# Minibinder substitutions against a PAS domain-containing protein

The target is a PAS domain-containing protein from Ochrophyta.

Target sequence: MQTLQSAQRSFCITDPSLKDNPIVYASASFLSTTGYPLDEVIGKNCRFLQGPGTFPGTVAELAKGIAEGTDTTVTILNYKKDGTPFWNQLFVASLRDINKRVVNYVGVQIPVAGPLPKPGDEPVPFPAKEAKDAPKADGS

Starting binder sequence: MTVKEVLYEALDKIGDAADPPDFRFDEHMGKAMEAFNEAFSYLLHGEGVTRAEISAALIEIYKEENA

Folding the sequences together gives this model.
Amino acid sequence: MQTLQSAQRSFCITDPSLKDNPIVYASASFLSTTGYPLDEVIGKNCRFLQGPGTFPGTVAELAKGIAEGTDTTVTILNYKKDGTPFWNQLFVASLRDINKRVVNYVGVQIPVAGPLPKPGDEPVPFPAKEAKDAPKADGS
Amino acid sequence: MTVKEVLYEALDKIGDAADPPDFRFDEHMGKAMEAFNEAFSYLLHGEGVTRAEISAALIEIYKEENA
Repeated sequence: MQTLQSAQRSFCITDPSLKDNPIVYASASFLSTTGYPLDEVIGKNCRFLQGPGTFPGTVAELAKGIAEGTDTTVTILNYKKDGTPFWNQLFVASLRDINKRVVNYVGVQIPVAGPLPKPGDEPVPFPAKEAKDAPKADGS
Repeated sequence: MTVKEVLYEALDKIGDAADPPDFRFDEHMGKAMEAFNEAFSYLLHGEGVTRAEISAALIEIYKEENA
């Protein structure tokens, strides 16, 4: 059981003490999920993954959670380097020192299935419900 | 432990916590974040390592893992 490469999901660490809270670390799965090479990720704010179909209301919800210092989960439309859209269930939380000051943020990315826009479509939020009569998965 | 070794362990715990079944994500991520916070506080406040040095070490780890 190797915990290093095979166990890690897509995540990044940002540094808010630097201008515009840039990424200072990203997991290998982040690179494969987004399709970006290692030299195009460090130093950028994660908004570079947003694009024309990204719903502004979701961006505002994310920004509000970060500004209020609350752990925030949104499902936001992101774009791979090749322009392919994907729904990203994004969890963002602050990392704090012993004085409760934010020292970094962690962002965890979980791609999820959902309807993808066509070019020219207006931005829409991730749909809250899709199944009409699907049974609920209960983990049994 | 070196700066990079301390950070590597903390990053590994974050990565592990990000991978569990849905119902345990909050619990595991909370513990991993506490471990990261302790590592950061130890380096910054205990060893006098600067924030710039910590960020540089994170970038070095990133480059080494993906080289």

All structures and binding outcomes here are computed predictions, not measurements.

## 1. Tyrosine 62 to alanine

What happens when binder Tyr62, in helix 3, shrinks to alanine?

Result: Predicted affinity rises over the starting design, and the substitution is kept. Tyrosine lies against target Tyr25, Ala26, Leu31, Leu38 and Ile42 and hydrogen-bonds to the Leu38 backbone. Alanine retains only Tyr25 and Leu38, while binder Lys63 replaces Asn66 against target Leu38. The smaller residue may let the helix settle more comfortably.

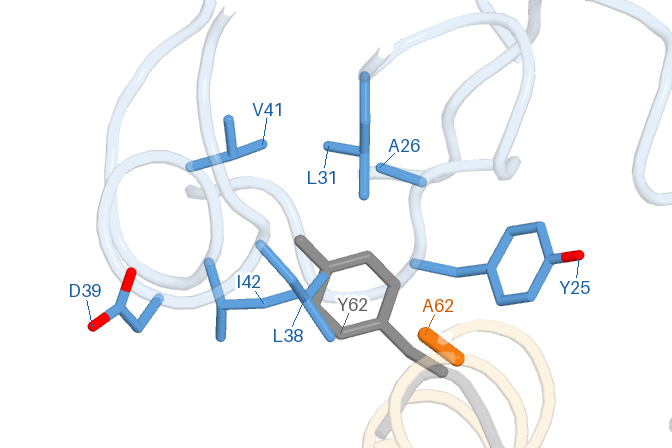
Tyrosine 62 (gray) to alanine (orange), with target residues including Tyr25, Leu38 and Ile42 in blue. These views use one predicted model apiece and draw its polar contacts as dashes; the description keeps to bonds found in a majority of the models.

## 2. Aspartate 19 to asparagine

Does neutral asparagine in place of binder Asp19, in helix 1, make a difference?

Result: Computed binding is about the same, so aspartate stays. Its salt bridge to target Arg9 gives way to a glancing contact with target Gln8, suggesting that the charge pair contributes little.

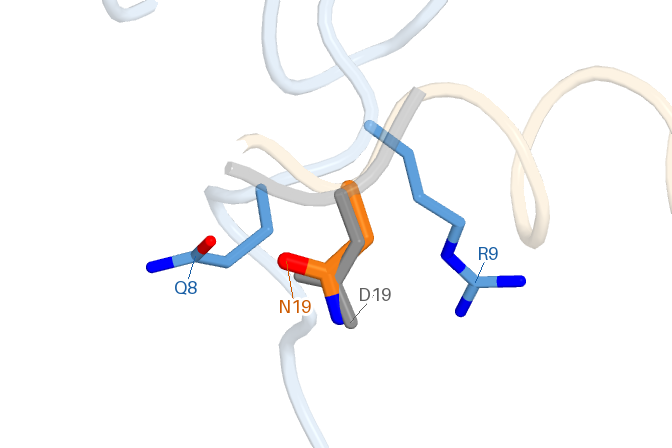
Aspartate 19 to asparagine, beside target Gln8 and Arg9.

## 3. Leucine 11 to arginine

How does arginine fare in place of binder Leu11, in helix 1?

Result: The candidate comes out behind the best design so far in the prediction. Leucine rests against target Phe11, Ile13 and Tyr25, whereas arginine misses Ile13. A charged group probably suits this hydrophobic patch less well.

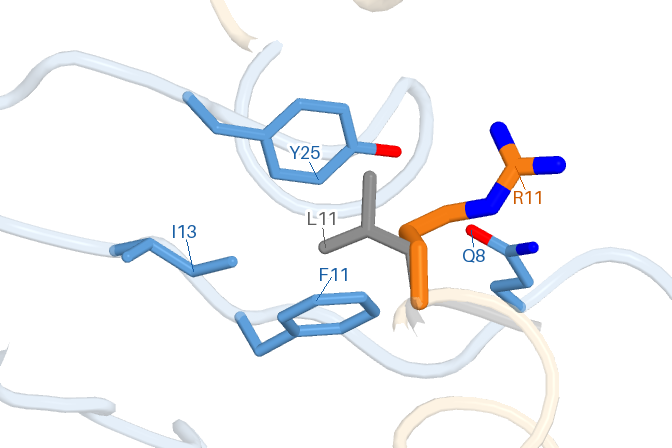
Leucine 11 to arginine, near target Phe11, Ile13 and Tyr25.

## 4. Aspartate 19 to glutamate

What if binder Asp19 becomes glutamate, a longer acid?

Result: Predicted affinity holds steady, and aspartate remains. Glutamate still touches target Arg9 but forms no salt bridge, another sign that the bridge is dispensable.

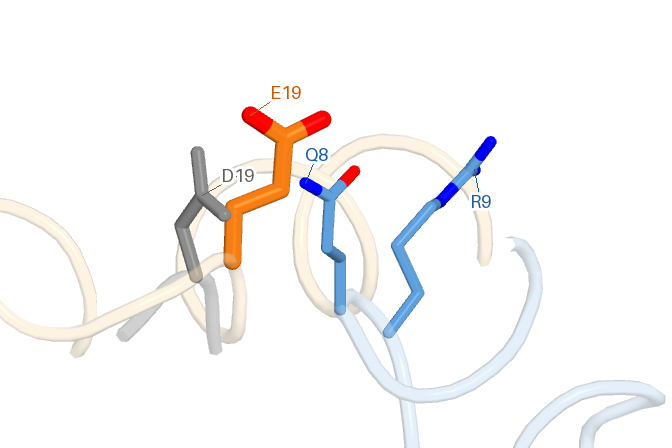
Aspartate 19 to glutamate, beside target Gln8 and Arg9.

## 5. Isoleucine 14 to lysine

What does lysine do in place of binder Ile14, in helix 1?

Result: Computed binding goes down sharply. Either side chain meets target Phe11, but with lysine, binder Leu11 loses target Ile13 and binder Ala18 loses target Val108. The likely cost is stripping water from a charge beside nonpolar strand residues.

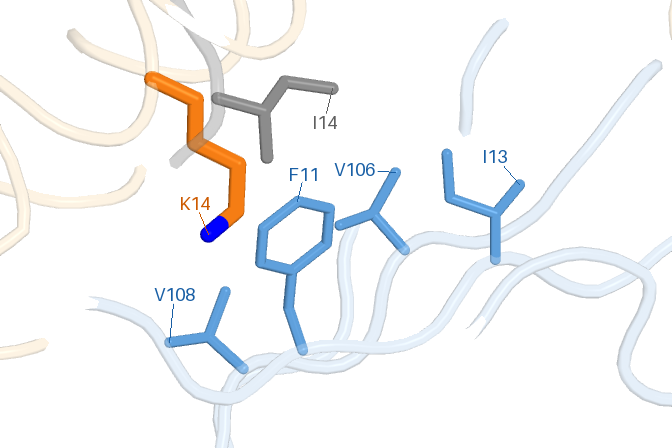
Isoleucine 14 to lysine, with target Phe11, Ile13, Val106 and Val108.

## 6. Leucine 11 to tyrosine

How does an aromatic tyrosine compare with binder Leu11?

Result: The predicted effect is negative. Tyrosine keeps target Phe11 and Tyr25, hydrogen-bonds to Tyr25 and adds a backbone hydrogen bond with target Arg9. Like arginine, it loses target Ile13, which binder Phe36 now touches. Leucine's fit appears to matter more than the added polar contacts.

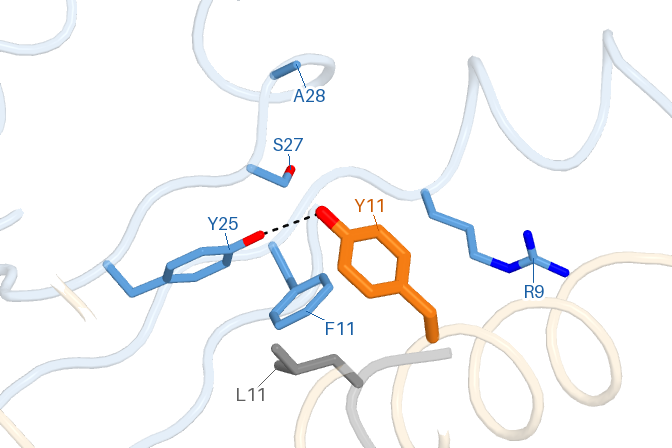
Leucine 11 to tyrosine near target Arg9, Phe11 and Tyr25, with the old binder overlaid on the new pose.

## 7. Alanine 18 to tryptophan

What happens when binder Ala18, in helix 1, grows to tryptophan?

Result: Predicted affinity falls. Tryptophan keeps alanine's contact with target Val108 and adds packing and a backbone hydrogen bond with target Arg9. However, binder Leu11 loses target Ile13, so the bulky ring may disturb the seating of the helix.

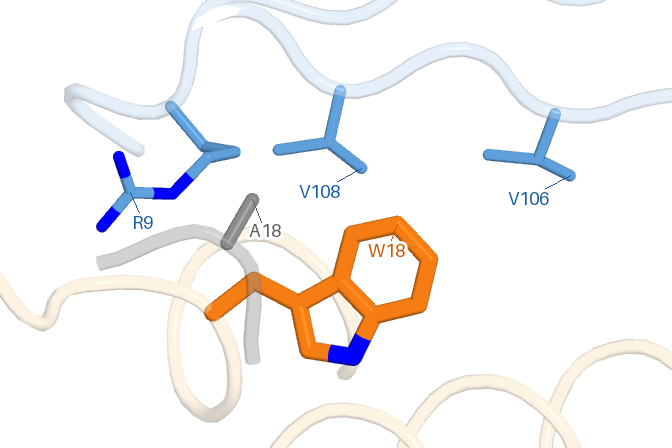
Alanine 18 to tryptophan, with target Arg9, Val106 and Val108.

## 8. Serine 55 to leucine

How does hydrophobic leucine fare in place of binder Ser55, in helix 3?

Result: This candidate comes out far behind in the prediction. Serine hydrogen-bonds to target Asp15 and touches target Val24, while leucine keeps only Val24. Binder Leu11, Met33 and Leu58 also lose contacts. A bulky nonpolar group near the target's acid may unsettle the wider interface.

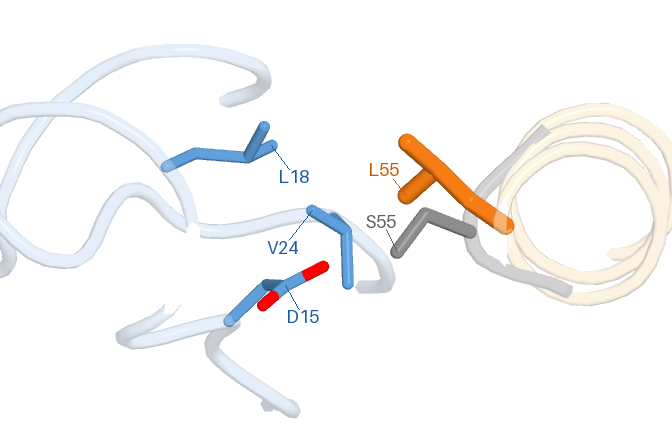
Serine 55 to leucine, near target Asp15, Leu18 and Val24.

## 9. Serine 55 to phenylalanine

What does a flat phenylalanine ring do at the same binder position?

Result: The predicted effect is strongly negative. The ring touches target Val24 and Asn104 but cannot hydrogen-bond to Asp15. Binder Ile59 also loses its packing and backbone hydrogen bond with target Val24, suggesting that the ring displaces helix 3.

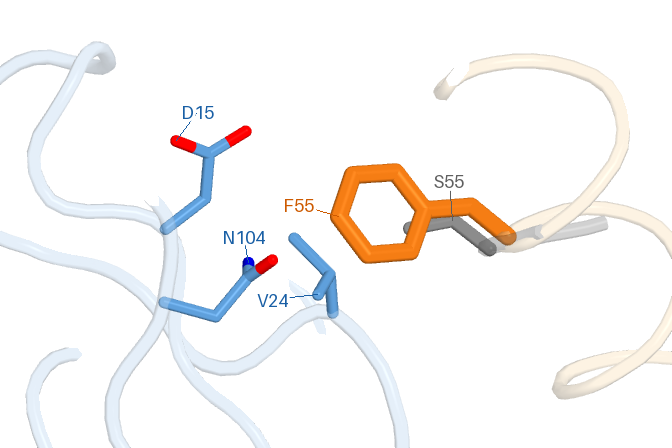
Serine 55 to phenylalanine near target Asp15, Val24 and Asn104, with the old binder overlaid on the new pose.

## 10. Proline 20 to serine

What if binder Pro20, in a loop, becomes serine?

Result: Computed binding goes up, and Ser20 is carried forward with Ala62. Neither proline nor serine touches the target consistently, so direct contacts do not explain the gain. Removing proline's backbone constraint might help the neighboring helices settle.

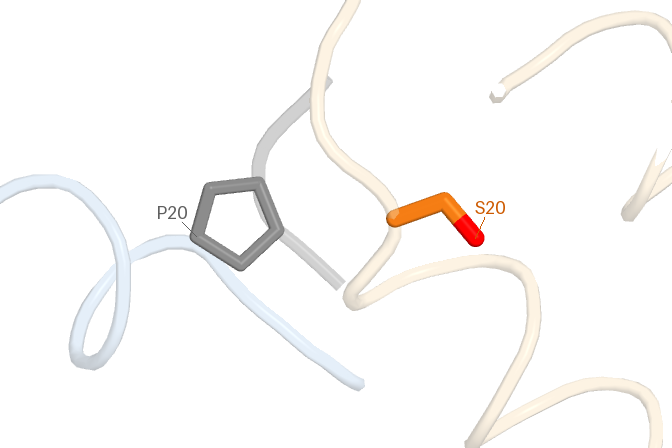
Proline 20 to serine, with the old binder overlaid on the new pose and no target residue near enough to draw.

## 11. Phenylalanine 40 to leucine

How does leucine compare with binder Phe40, in helix 2?

Result: Predicted affinity rises greatly, and Leu40 joins the best design so far. Phenylalanine touches target Val103, while leucine reaches Leu95 as well. Binder Leu44 now meets target Val103, binder His45 rests against target Asp97, and binder Arg51 hydrogen-bonds to the target Val102 backbone. The smaller, branched side chain seems to let this whole region fit more closely.

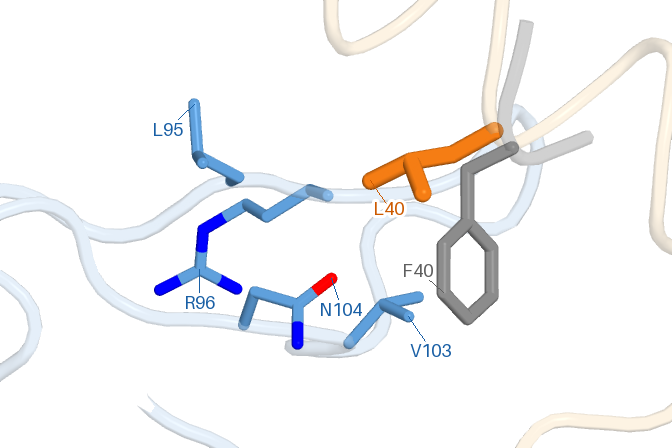
Phenylalanine 40 to leucine, with target Leu95, Arg96, Val103 and Asn104.

## 12. Arginine 51 to glutamate

What happens when glutamate reverses the charge of binder Arg51, in helix 3?

Result: The candidate draws level in the prediction, and arginine stays. Arginine forms a salt bridge with target Asp15 and hydrogen-bonds to the target backbone at Val102 and Val103. Glutamate sits near the like charge of Asp15, but pairs with target Arg101 and hydrogen-bonds to target Ser17. These gains and losses may cancel.

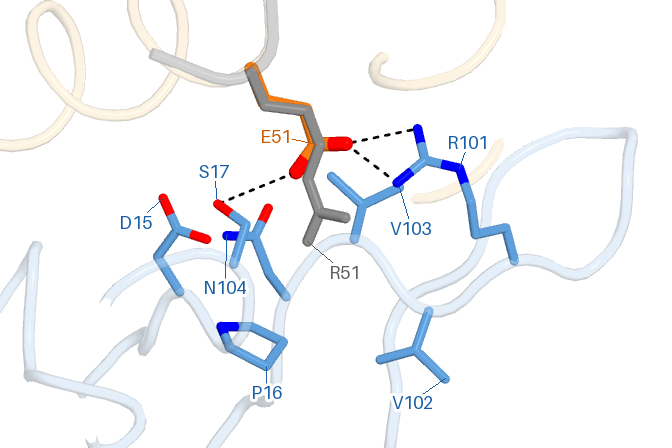
Arginine 51 to glutamate, near target Asp15, Ser17, Arg101 and Val103.

## 13. Aspartate 19 to asparagine

With binder Ser20 and Leu40 in place, what does asparagine do at position 19?

Result: Computed binding is essentially unchanged, and aspartate is retained. Here aspartate touches target Gln8 and hydrogen-bonds to the target Arg9 backbone. Asparagine keeps these contacts, leans on Arg9 and bonds to the target Ala7 backbone, without evident benefit.

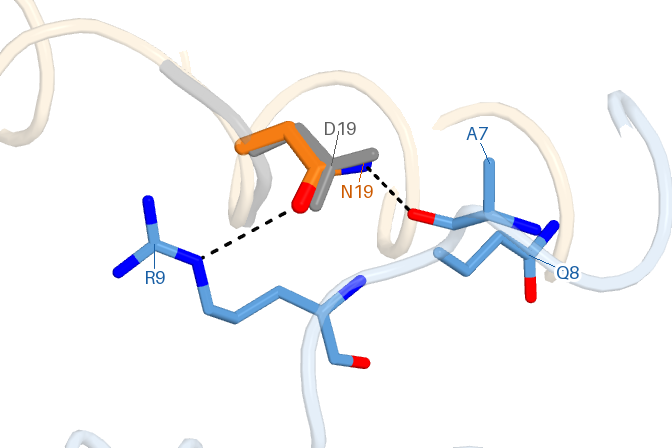
Aspartate 19 to asparagine, beside target Ala7, Gln8 and Arg9.

## 14. Arginine 51 to aspartate

How does the shorter acid, aspartate, fare in place of binder Arg51?

Result: The predicted effect is neutral, so arginine remains. Aspartate trades arginine's contacts with target Asp15, Ser17, Val102 and Val103 for a salt bridge with target Arg101. This site apparently offers a partner to either charge.

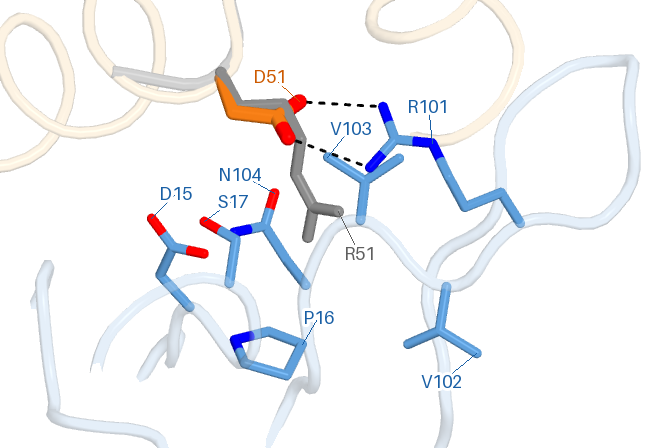
Arginine 51 to aspartate, near target Asp15, Arg101 and Val103.

## 15. Serine 55 to glutamine

What if binder Ser55 becomes glutamine, longer but still polar?

Result: Predicted affinity stays about level, and serine is kept. Glutamine touches target Leu18 and Val24 but lacks the hydrogen bond to Asp15. Neither losing that bond nor added size alone therefore explains the leucine and phenylalanine outcomes. Polarity and flexibility may make the difference.

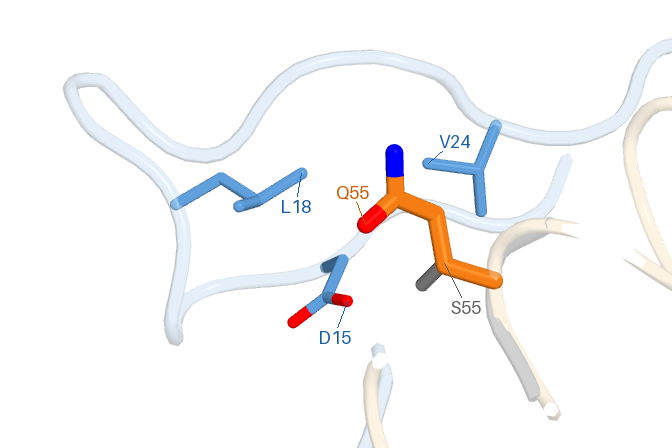
Serine 55 to glutamine, near target Asp15, Leu18 and Val24.

## 16. Phenylalanine 36 to glutamate

What does glutamate do in place of binder Phe36, in helix 2?

Result: Computed binding goes down steeply. Glutamate touches target Leu95 as the ring does, but binder Leu40 loses its own contact with that residue. A carboxylate is probably a poor partner for this hydrophobic strand surface.

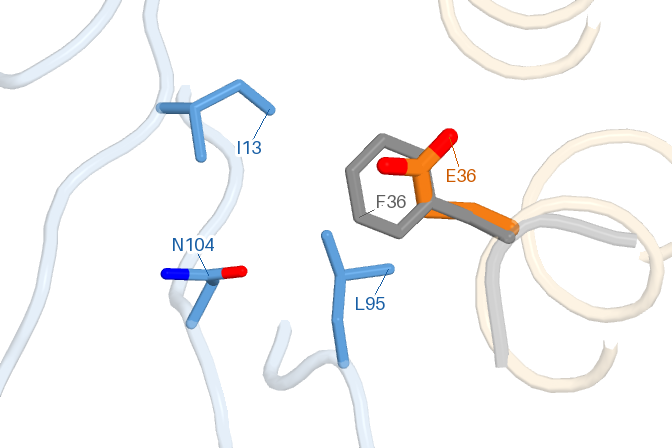
Phenylalanine 36 to glutamate, with target Ile13, Leu95 and Asn104.

## 17. Methionine 33 to valine

How does the shorter valine compare with binder Met33, in helix 2?

Result: The prediction shows little difference, and methionine stays. Methionine spans target Phe91, Ala93 and Leu95, whereas valine reaches only Leu95. Binder Leu58 gains a contact with target Tyr25, which may offset the loss, or the longer reach may be unnecessary.

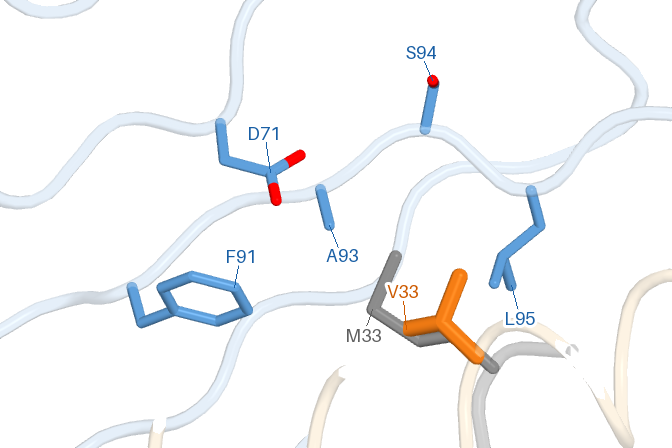
Methionine 33 to valine, near target Phe91, Ala93 and Leu95.

## The overall best design

The best design combines tyrosine 62 to alanine, proline 20 to serine and phenylalanine 40 to leucine. It comes out far ahead of the starting design in the prediction.

Final binder sequence: MTVKEVLYEALDKIGDAADSPDFRFDEHMGKAMEAFNEALSYLLHGEGVTRAEISAALIEIAKEENA

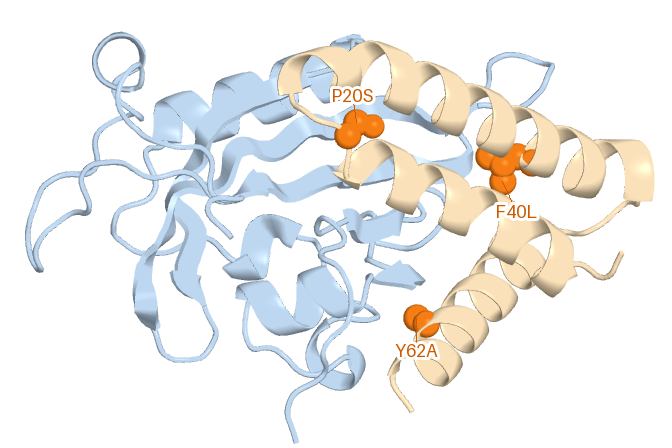
The final complex, with the target pale blue, the binder pale orange and side chains that differ from the start as orange spheres.

## What this target wants from a binder

The predictions favor well-fitted hydrophobic side chains over the target's strands. Binder Leu11 and Ile14 together cover target Phe11, Ile13 and Tyr25, while binder Phe36 and Leu40 cover target Leu95 and Val103. Leucine outperforms the aromatic alternative at both 11 and 40. Alanine is favored over the large rings tried at binder positions 18 and 62, and serine over proline at 20. Position 55 appears to need a polar residue such as serine or glutamine.

Other binder positions are more tolerant: 19 accepts either acid or asparagine, 33 accepts methionine or valine, and 51 accepts either charge.

The predictions argue against the charged residues tried at binder positions 11, 14 and 36, and against hydrophobic bulk at 55. They also favor judging a side chain by the whole interface, since new local contacts can come with lost packing elsewhere.